Target, a glyoxalase from Lishizhenia: MTNDEHLLALRTFEADIKANKSEVEEFQHRVLRPVLKHLNEKLLALIAQETHFQLLLKKSLPAKEKELELRNFIKKNKHFKFTSIGLTCALFTTEEFEFYLAHKKDLDKRISQMVEERVVSQF

Starting binder, a nanobody (VHH): DVQLQASGGGSVQAGGSLRLSCVASQNVLLGVLMGWYRQVPGSQRERVALIYLDLSIDAGSVEGRFTISRDNAKNSIYLQMNNLKPEDSAVYYCRASGEDSYWGQGTQVTVSS

The two are predicted to dock like this:
Amino acid sequence: MTNDEHLLALRTFEADIKANKSEVEEFQHRVLRPVLKHLNEKLLALIAQETHFQLLLKKSLPAKEKELELRNFIKKNKHFKFTSIGLTCALFTTEEFEFYLAHKKDLDKRISQMVEERVVSQF
Amino acid sequence: DVQLQASGGGSVQAGGSLRLSCVASQNVLLGVLMGWYRQVPGSQRERVALIYLDLSIDAGSVEGRFTISRDNAKNSIYLQMNNLKPEDSAVYYCRASGEDSYWGQGTQVTVSS
Repeated sequence: MTNDEHLLALRTFEADIKANKSEVEEFQHRVLRPVLKHLNEKLLALIAQETHFQLLLKKSLPAKEKELELRNFIKKNKHFKFTSIGLTCALFTTEEFEFYLAHKKDLDKRISQMVEERVVSQF
Repeated sequence: DVQLQASGGGSVQAGGSLRLSCVASQNVLLGVLMGWYRQVPGSQRERVALIYLDLSIDAGSVEGRFTISRDNAKNSIYLQMNNLKPEDSAVYYCRASGEDSYWGQGTQVTVSS
């Protein structure tokens, strides 16, 4: 198998992509979702090891306020943000990485949003 | 797919203790974020405790009264609940992390005054 074939084999589902989506939104469903699913446990482990994140999880707050604090913590955490983007991009095929570089600003933002939601929904 | 079976619920007087168990159908507890949640009818599920590798975190709302633990040989996590209060009455669920989160069917805990 080629390296790209090995990377594709890590993905556990294929997204049902509808014709009306923008190129970035299509990439999100076809590429980002399967890749982030594959990375799920590592992403959770990275943030769960941070002492301030653990302290935030221990707070006695209403669920709505705790969700807001978790989102703010993740948004401010540039190290976690860039590490998460790097881990995600490392799993792109050659063609996907070229697309990523061509749309880097939009896709970095989208990856960060998807990682934030993934963390908040599981903690 | 993973199936989770929660057990150990029951009725207890305030101040009493219970130990909940959650058994996974496969050896999936290694490297998996596991947790206990509780739900009172009409409310969202509340996270009570989490465990990941050697890290355990309990929610502040349980005031240090609950302890989560794991036995990888038995594919199980546990929740030791001490000094129970009527406010702890709920259905307790175990969860394994993932995009498609896996939930146990729940076990009822009822604490009488």

Residues are numbered sequentially along each chain, not by an antibody scheme. The site was mostly helical. Target L44, A45, A48, L57 and F123 formed a nonpolar patch, accompanied by polar Q54, S121 and Q122, acidic E41, and basic K37, K58 and R118. The binder met it with all three CDR loops and part of its framework.

All structures and outcomes described here were computed, and none was measured in an experiment.

## Step 1: G31->Y/L55->V/R95->V

Binder G31 grazed target E41, L55 rested on target A48 and Q54, and R95 hydrogen-bonded to the target backbone at S121 and Q122. The variant was predicted to bind worse and was dropped. It had no reliable binding pose, so the cause could not be traced to particular contacts.

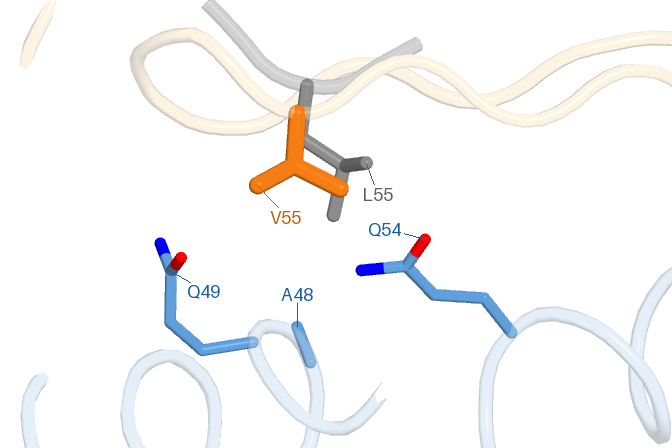
Binder L55->V near target A48, Q49 and Q54, with the old side chain gray, the new one orange and target residues blue. These views use one predicted model apiece and draw its polar contacts as dashes; the text counts only contacts that most of the models share.

## Step 2: G31->N/G98->S/E99->S

Binder G31 lay near target E41, and the G98 backbone hydrogen-bonded to target Q122. Binder E99 touched target K37 and formed salt bridges with target R33 and R118. Predicted binding was about the same, and the starting design remained the running best. Binder N31 made no lasting contact and S99 only brushed the target, but S98 engaged target N40 and E41, perhaps offsetting the lost salt bridges.

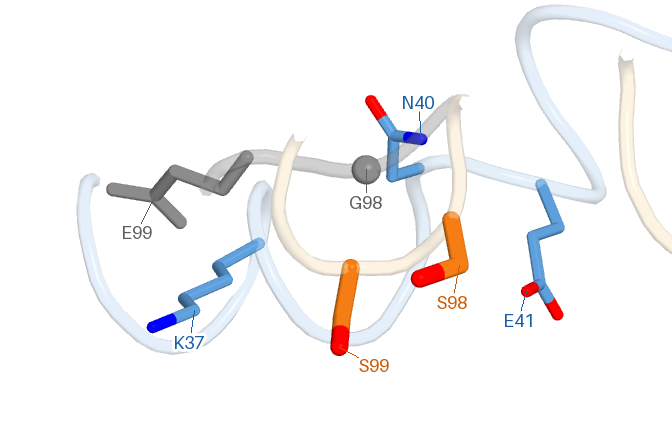
Binder G98->S/E99->S near target K37, N40 and E41, with the old binder laid onto the new pose.

## Step 3: L33->E/I57->V/E99->S

Binder L33 sat against target L44 and F123, I57 against target Q54, L57 and K58, and E99 paired with target R33 and R118. This variant was expected to be a weaker binder and was not kept. Its pose was uncertain. A charge beside the nonpolar patch was one plausible cost, since burying a carboxylate strips away its water.

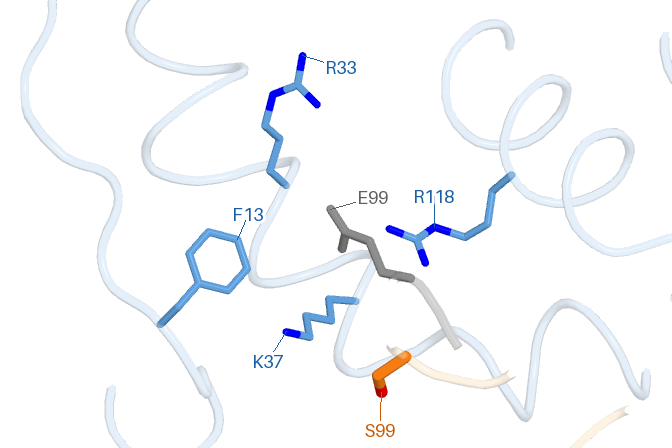
Binder E99->S near target F13, R33, K37 and R118.

## Step 4: L33->V/L53->Q

In CDR1, binder L33 contacted target L44 and F123, whereas L53 in CDR2 had no stable partner. The variant was predicted to bind far better and became the running best.

The pose shifted, with binder V33 now against target Q122 and F123 and Q53 still free. Binder Y52 gained packing against target A48 and F123 and a hydrogen bond to the target A45 backbone, while binder L55, I57 and G60 gave up some contacts. The shorter valine may have let Y52 settle onto the patch, although neither mutation was tested alone.

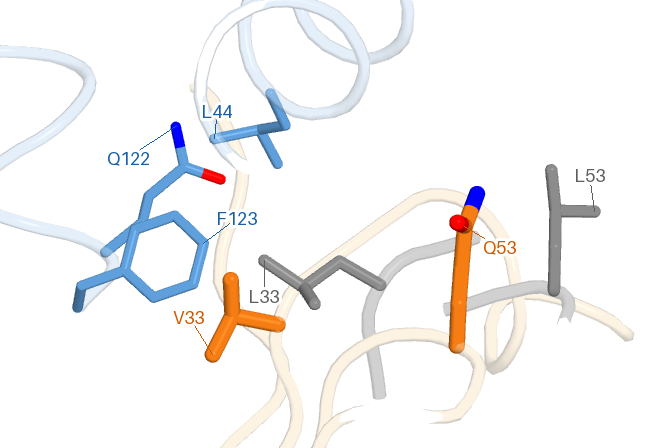
Binder L33->V/L53->Q with target L44, Q122 and F123.

## Step 5: E99->W

In the shifted pose, binder E99 in CDR3 touched only target K37. Tryptophan was expected to give a stronger binder and was carried forward. It lay against target F13, R33, L36, K37 and R118, and the backbones of binder G98 and W99 hydrogen-bonded to target R118. In this pose, the broad ring probably suited the nonpolar residues and the hydrocarbon stems of the basic ones.

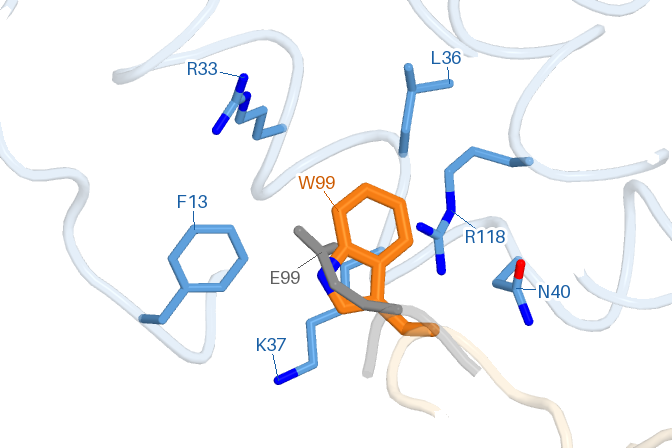
Binder E99->W among target F13, R33, L36, K37, N40 and R118.

## Step 6: S97->A

Binder S97 in CDR3 rested on target Q122. Removing its hydroxyl left predicted binding essentially unchanged, so serine stayed. Alanine made the same contact, suggesting that the hydroxyl added little. Binder W99 lost touch with target F13 at no evident cost.

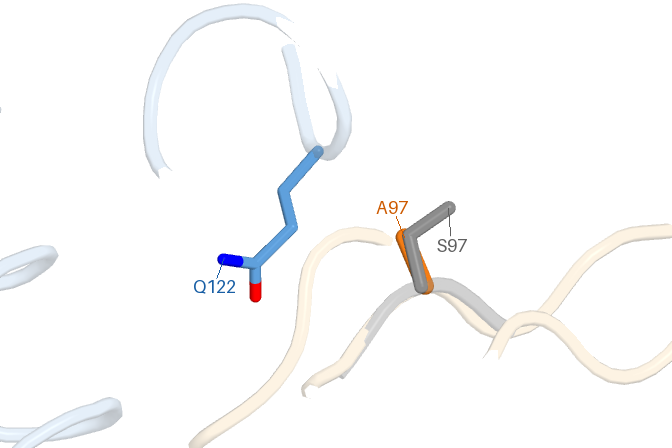
Binder S97->A beside target Q122.

## Step 7: Y52->F/D58->A/W99->D

Binder Y52 covered target L44, A48 and F123 and hydrogen-bonded to the target A45 backbone. Binder D58 had no lasting contact, and W99 lay on the surface around target K37 and R118. The combination was predicted to bind better and became the running best.

The pose moved again. Binder F52 covered target L44, A45, A48 and F123, A58 brushed target K58, and D99 formed a salt bridge with target K37. Binder Q53 and R47 gained hydrogen bonds to target E41 and the target L57 backbone, respectively, and binder L50 moved from target F123 to L57. These contacts may have outweighed the lost tryptophan packing, but no single mutation could be credited.

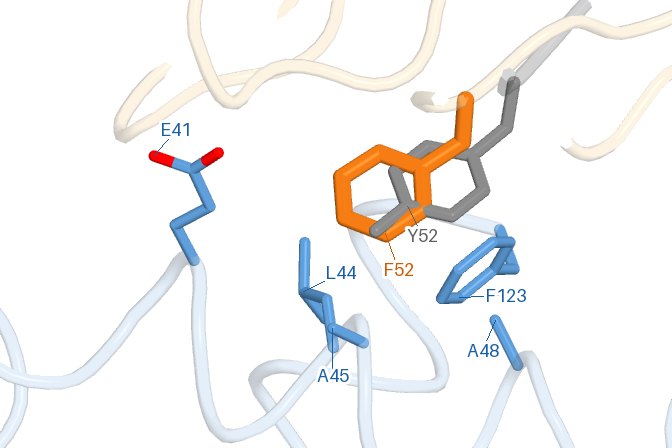
Binder Y52->F with target E41, L44, A45, A48 and F123.

## Step 8: L30->P/V32->R/S97->A

Binder L30 and V32 in CDR1 had no stable target partners, while S97 touched target Q122 and hydrogen-bonded to its backbone. The result was expected to be a stronger binder, and all three mutations were kept. Binder P30 and R32 also stayed clear of the target, and A97 still touched target Q122. The contacts did not explain the gain.

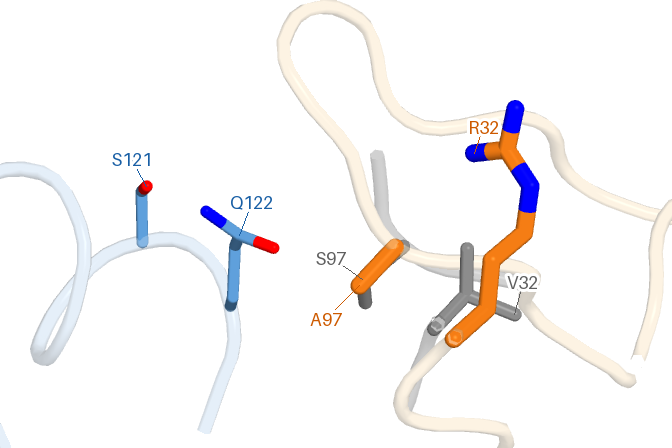
Binder V32->R/S97->A with target S121 and Q122.

## Step 9: M34->L/S56->P

Neither binder M34 in CDR1 nor S56 in CDR2 made a lasting target contact. Predicted binding hardly moved, and the running best stood. The replacements were equally uninvolved, and the salt bridge from binder D99 to target K37 disappeared without apparent penalty.

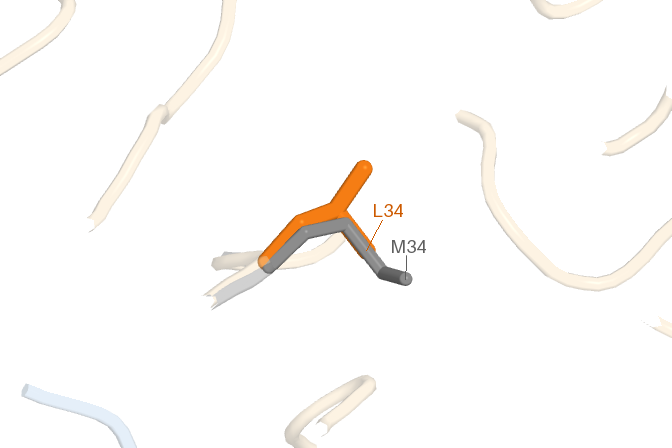
Binder M34->L, with no target residue close enough to be drawn.

## Step 10: V33->S/L50->I/F52->W

Binder V33 contacted target Q122 and F123, L50 contacted target L57, and F52 spanned target E41, L44, A45, A48 and F123. The variant was predicted to bind far worse and was discarded.

Binder S33 traded packing for hydrogen bonds to target Q122, I50 moved to target F123, and W52 kept the patch but lost target E41. The salt bridge from binder D99 to target K37 also broke. Changing polarity, branching and ring size together probably spoiled the nonpolar fit, though their shares could not be separated.

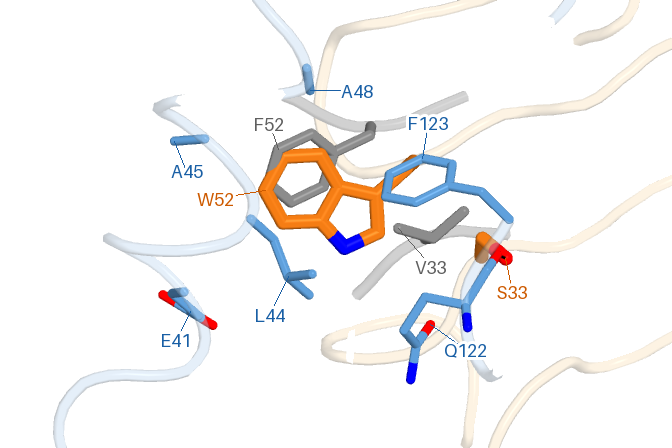
Binder V33->S/F52->W with target E41, L44, A45, A48, Q122 and F123.

## Step 11: Q53->L/A97->L/D99->W

Binder Q53 hydrogen-bonded to target E41, A97 touched target Q122, and D99 formed salt bridges with target K37 and R118. A weaker binder was predicted, so the running best was retained.

Binder L53 could not supply the hydrogen bond, L97 reached target F123 as well as Q122, and R47 lost its bond to the target L57 backbone. Binder W99 touched only target R118, which suggested that its benefit in step 5 depended on the earlier pose and neighbours.

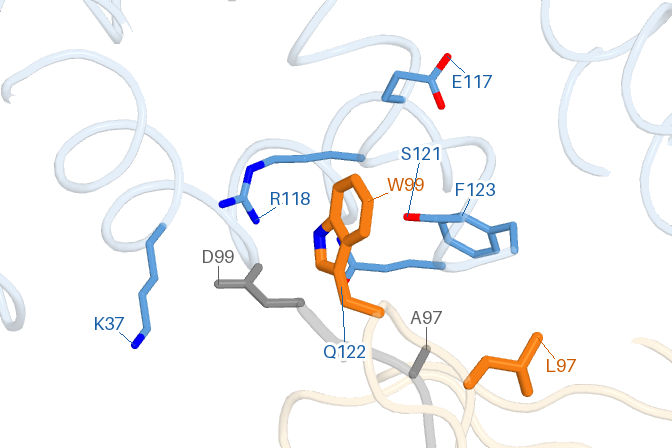
Binder A97->L/D99->W with target K37, R118, Q122 and F123.

## Step 12: R32->A/Q53->R/A58->D

Binder R32 had no stable partner, Q53 hydrogen-bonded to target E41, and A58 grazed target K58. The variant was predicted to bind about equally well and was not adopted. Binder R53 formed a salt bridge with target E41 and touched target A45. Binder D58 only grazed target K58, which lost its salt bridge with binder E63, so gain and loss may have cancelled.

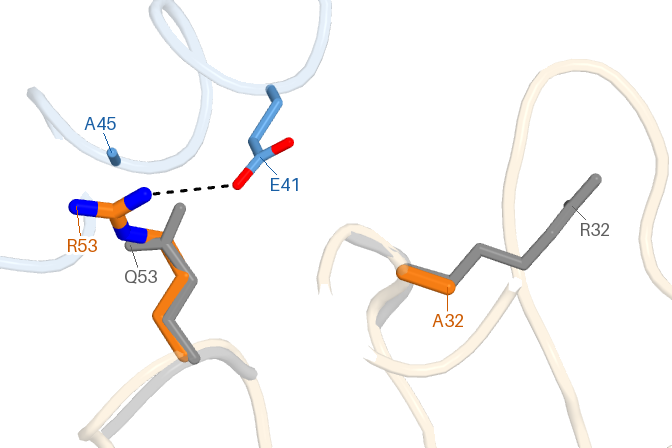
Binder R32->A/Q53->R with target E41 and A45.

## Step 13: Q53->R

Binder Q53, the hydrogen-bond partner of target E41, was mutated alone. Expected binding was much the same, and glutamine stayed. Arginine again paired with target E41 and touched target A45, while binder D99 lost its salt bridge with target K37. A charge pair here apparently offered no net advantage over a neutral hydrogen bond.

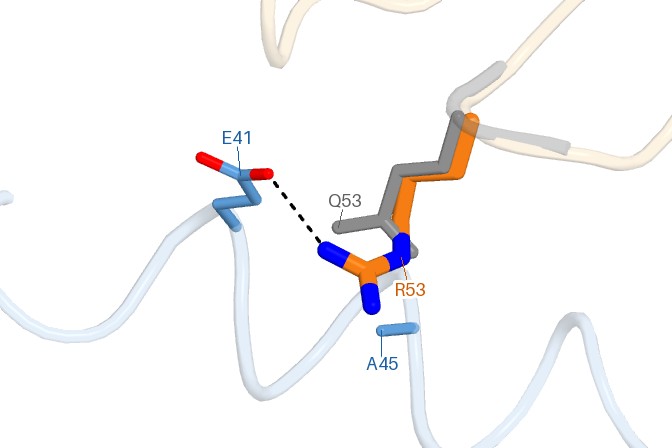
Binder Q53->R beside target E41 and A45.

## Step 14: G31->R/L55->V/D99->Q

Binder G31 brushed target E41, L55 rested on target Q54, and D99 paired with target K37 and R118. This combination was predicted to bind worse and was set aside. Binder R31 gained a salt bridge with target E41 and V55 still touched target Q54, but Q99 merely skimmed target R118, and F52 lost target E41 and F123. Reduced aromatic packing and the missing charge at binder position 99 may both have contributed.

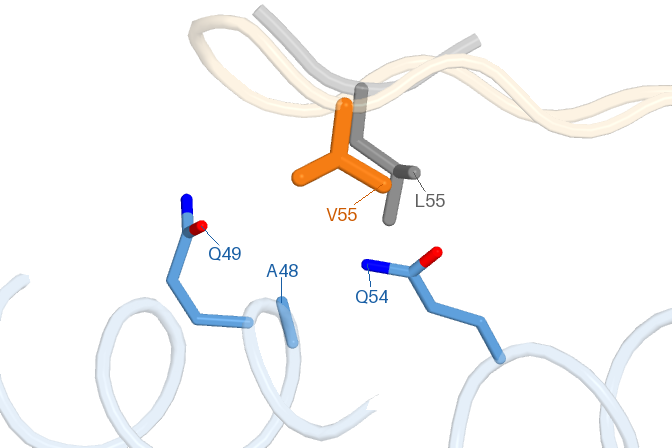
Binder L55->V near target A48, Q49 and Q54.

## Step 15: L55->G

Binder L55 in CDR2 lay against target Q54. With glycine there, the design was expected to be a far weaker binder, and leucine was kept. No reliable pose emerged. Glycine removes the side chain and frees the backbone, so lost packing, a looser loop or both could have been responsible.

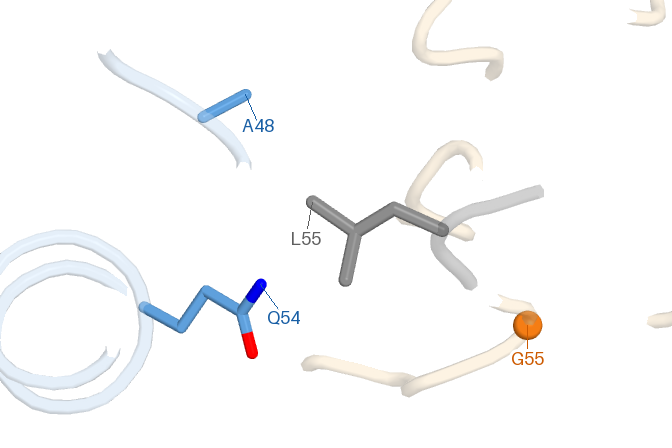
Binder L55->G near target A48 and Q54.

## Step 16: Q53->R/S56->I/A58->D

Binder Q53 hydrogen-bonded to target E41, S56 had no lasting contact, and A58 lightly touched target K58. Predicted binding stayed level, leaving the running best in place. Binder R53 paired with target E41, while I56 and D58 added no firm contact. Binder L50 gained target F123, but S61, E63 and D99 lost polar interactions, possibly an even trade.

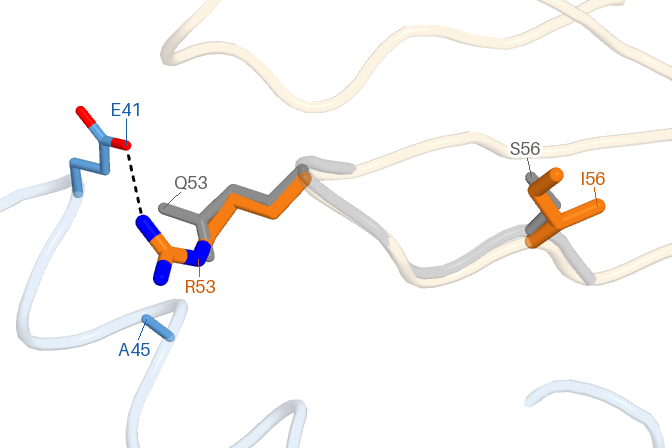
Binder Q53->R/S56->I with target E41 and A45.

## The best design and what the target favored

The best design overall came from step 8: DVQLQASGGGSVQAGGSLRLSCVASQNVLPGRVMGWYRQVPGSQRERVALIFQDLSIAAGSVEGRFTISRDNAKNSIYLQMNNLKPEDSAVYYCRAAGDDSYWGQGTQVTVSS

It carried L30->P/V32->R/L33->V/Y52->F/L53->Q/D58->A/S97->A/E99->D. Its interface was modelled with confidence, and it was predicted to bind far better than the start.

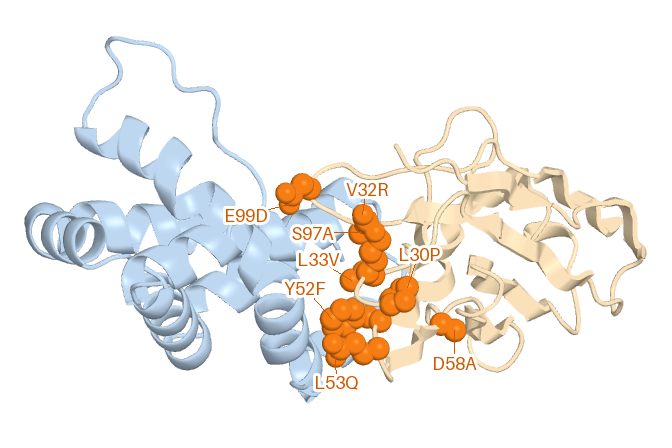
The final complex, with the target pale blue, the binder pale orange and side chains that differ from the start as orange spheres.

The predictions favored a nonpolar centre: a compact binder V33 against target Q122 and F123, an aromatic F52 over target L44, A45, A48 and F123, and aliphatic L50, L55 and I57 along target Q54, L57 and K58. Around it, binder R47, G60 and R95 hydrogen-bonded to the target backbone, and binder E63 paired with target K58.

The edges allowed more choice. Binder position 53 accepted glutamine or arginine opposite target E41, and position 97 accepted serine or alanine. Position 99 suited tryptophan in one pose, and in the final one held aspartate between target K37 and R118.

The predictions argued most directly against glycine at binder position 55. Polar residues at 33, tryptophan at 52 and valine at 55 appeared only in designs expected to bind worse, though always alongside other mutations. Designs that added a salt bridge to target E41 brought no predicted gain, which favored preserving the nonpolar fit over adding charges at its edge.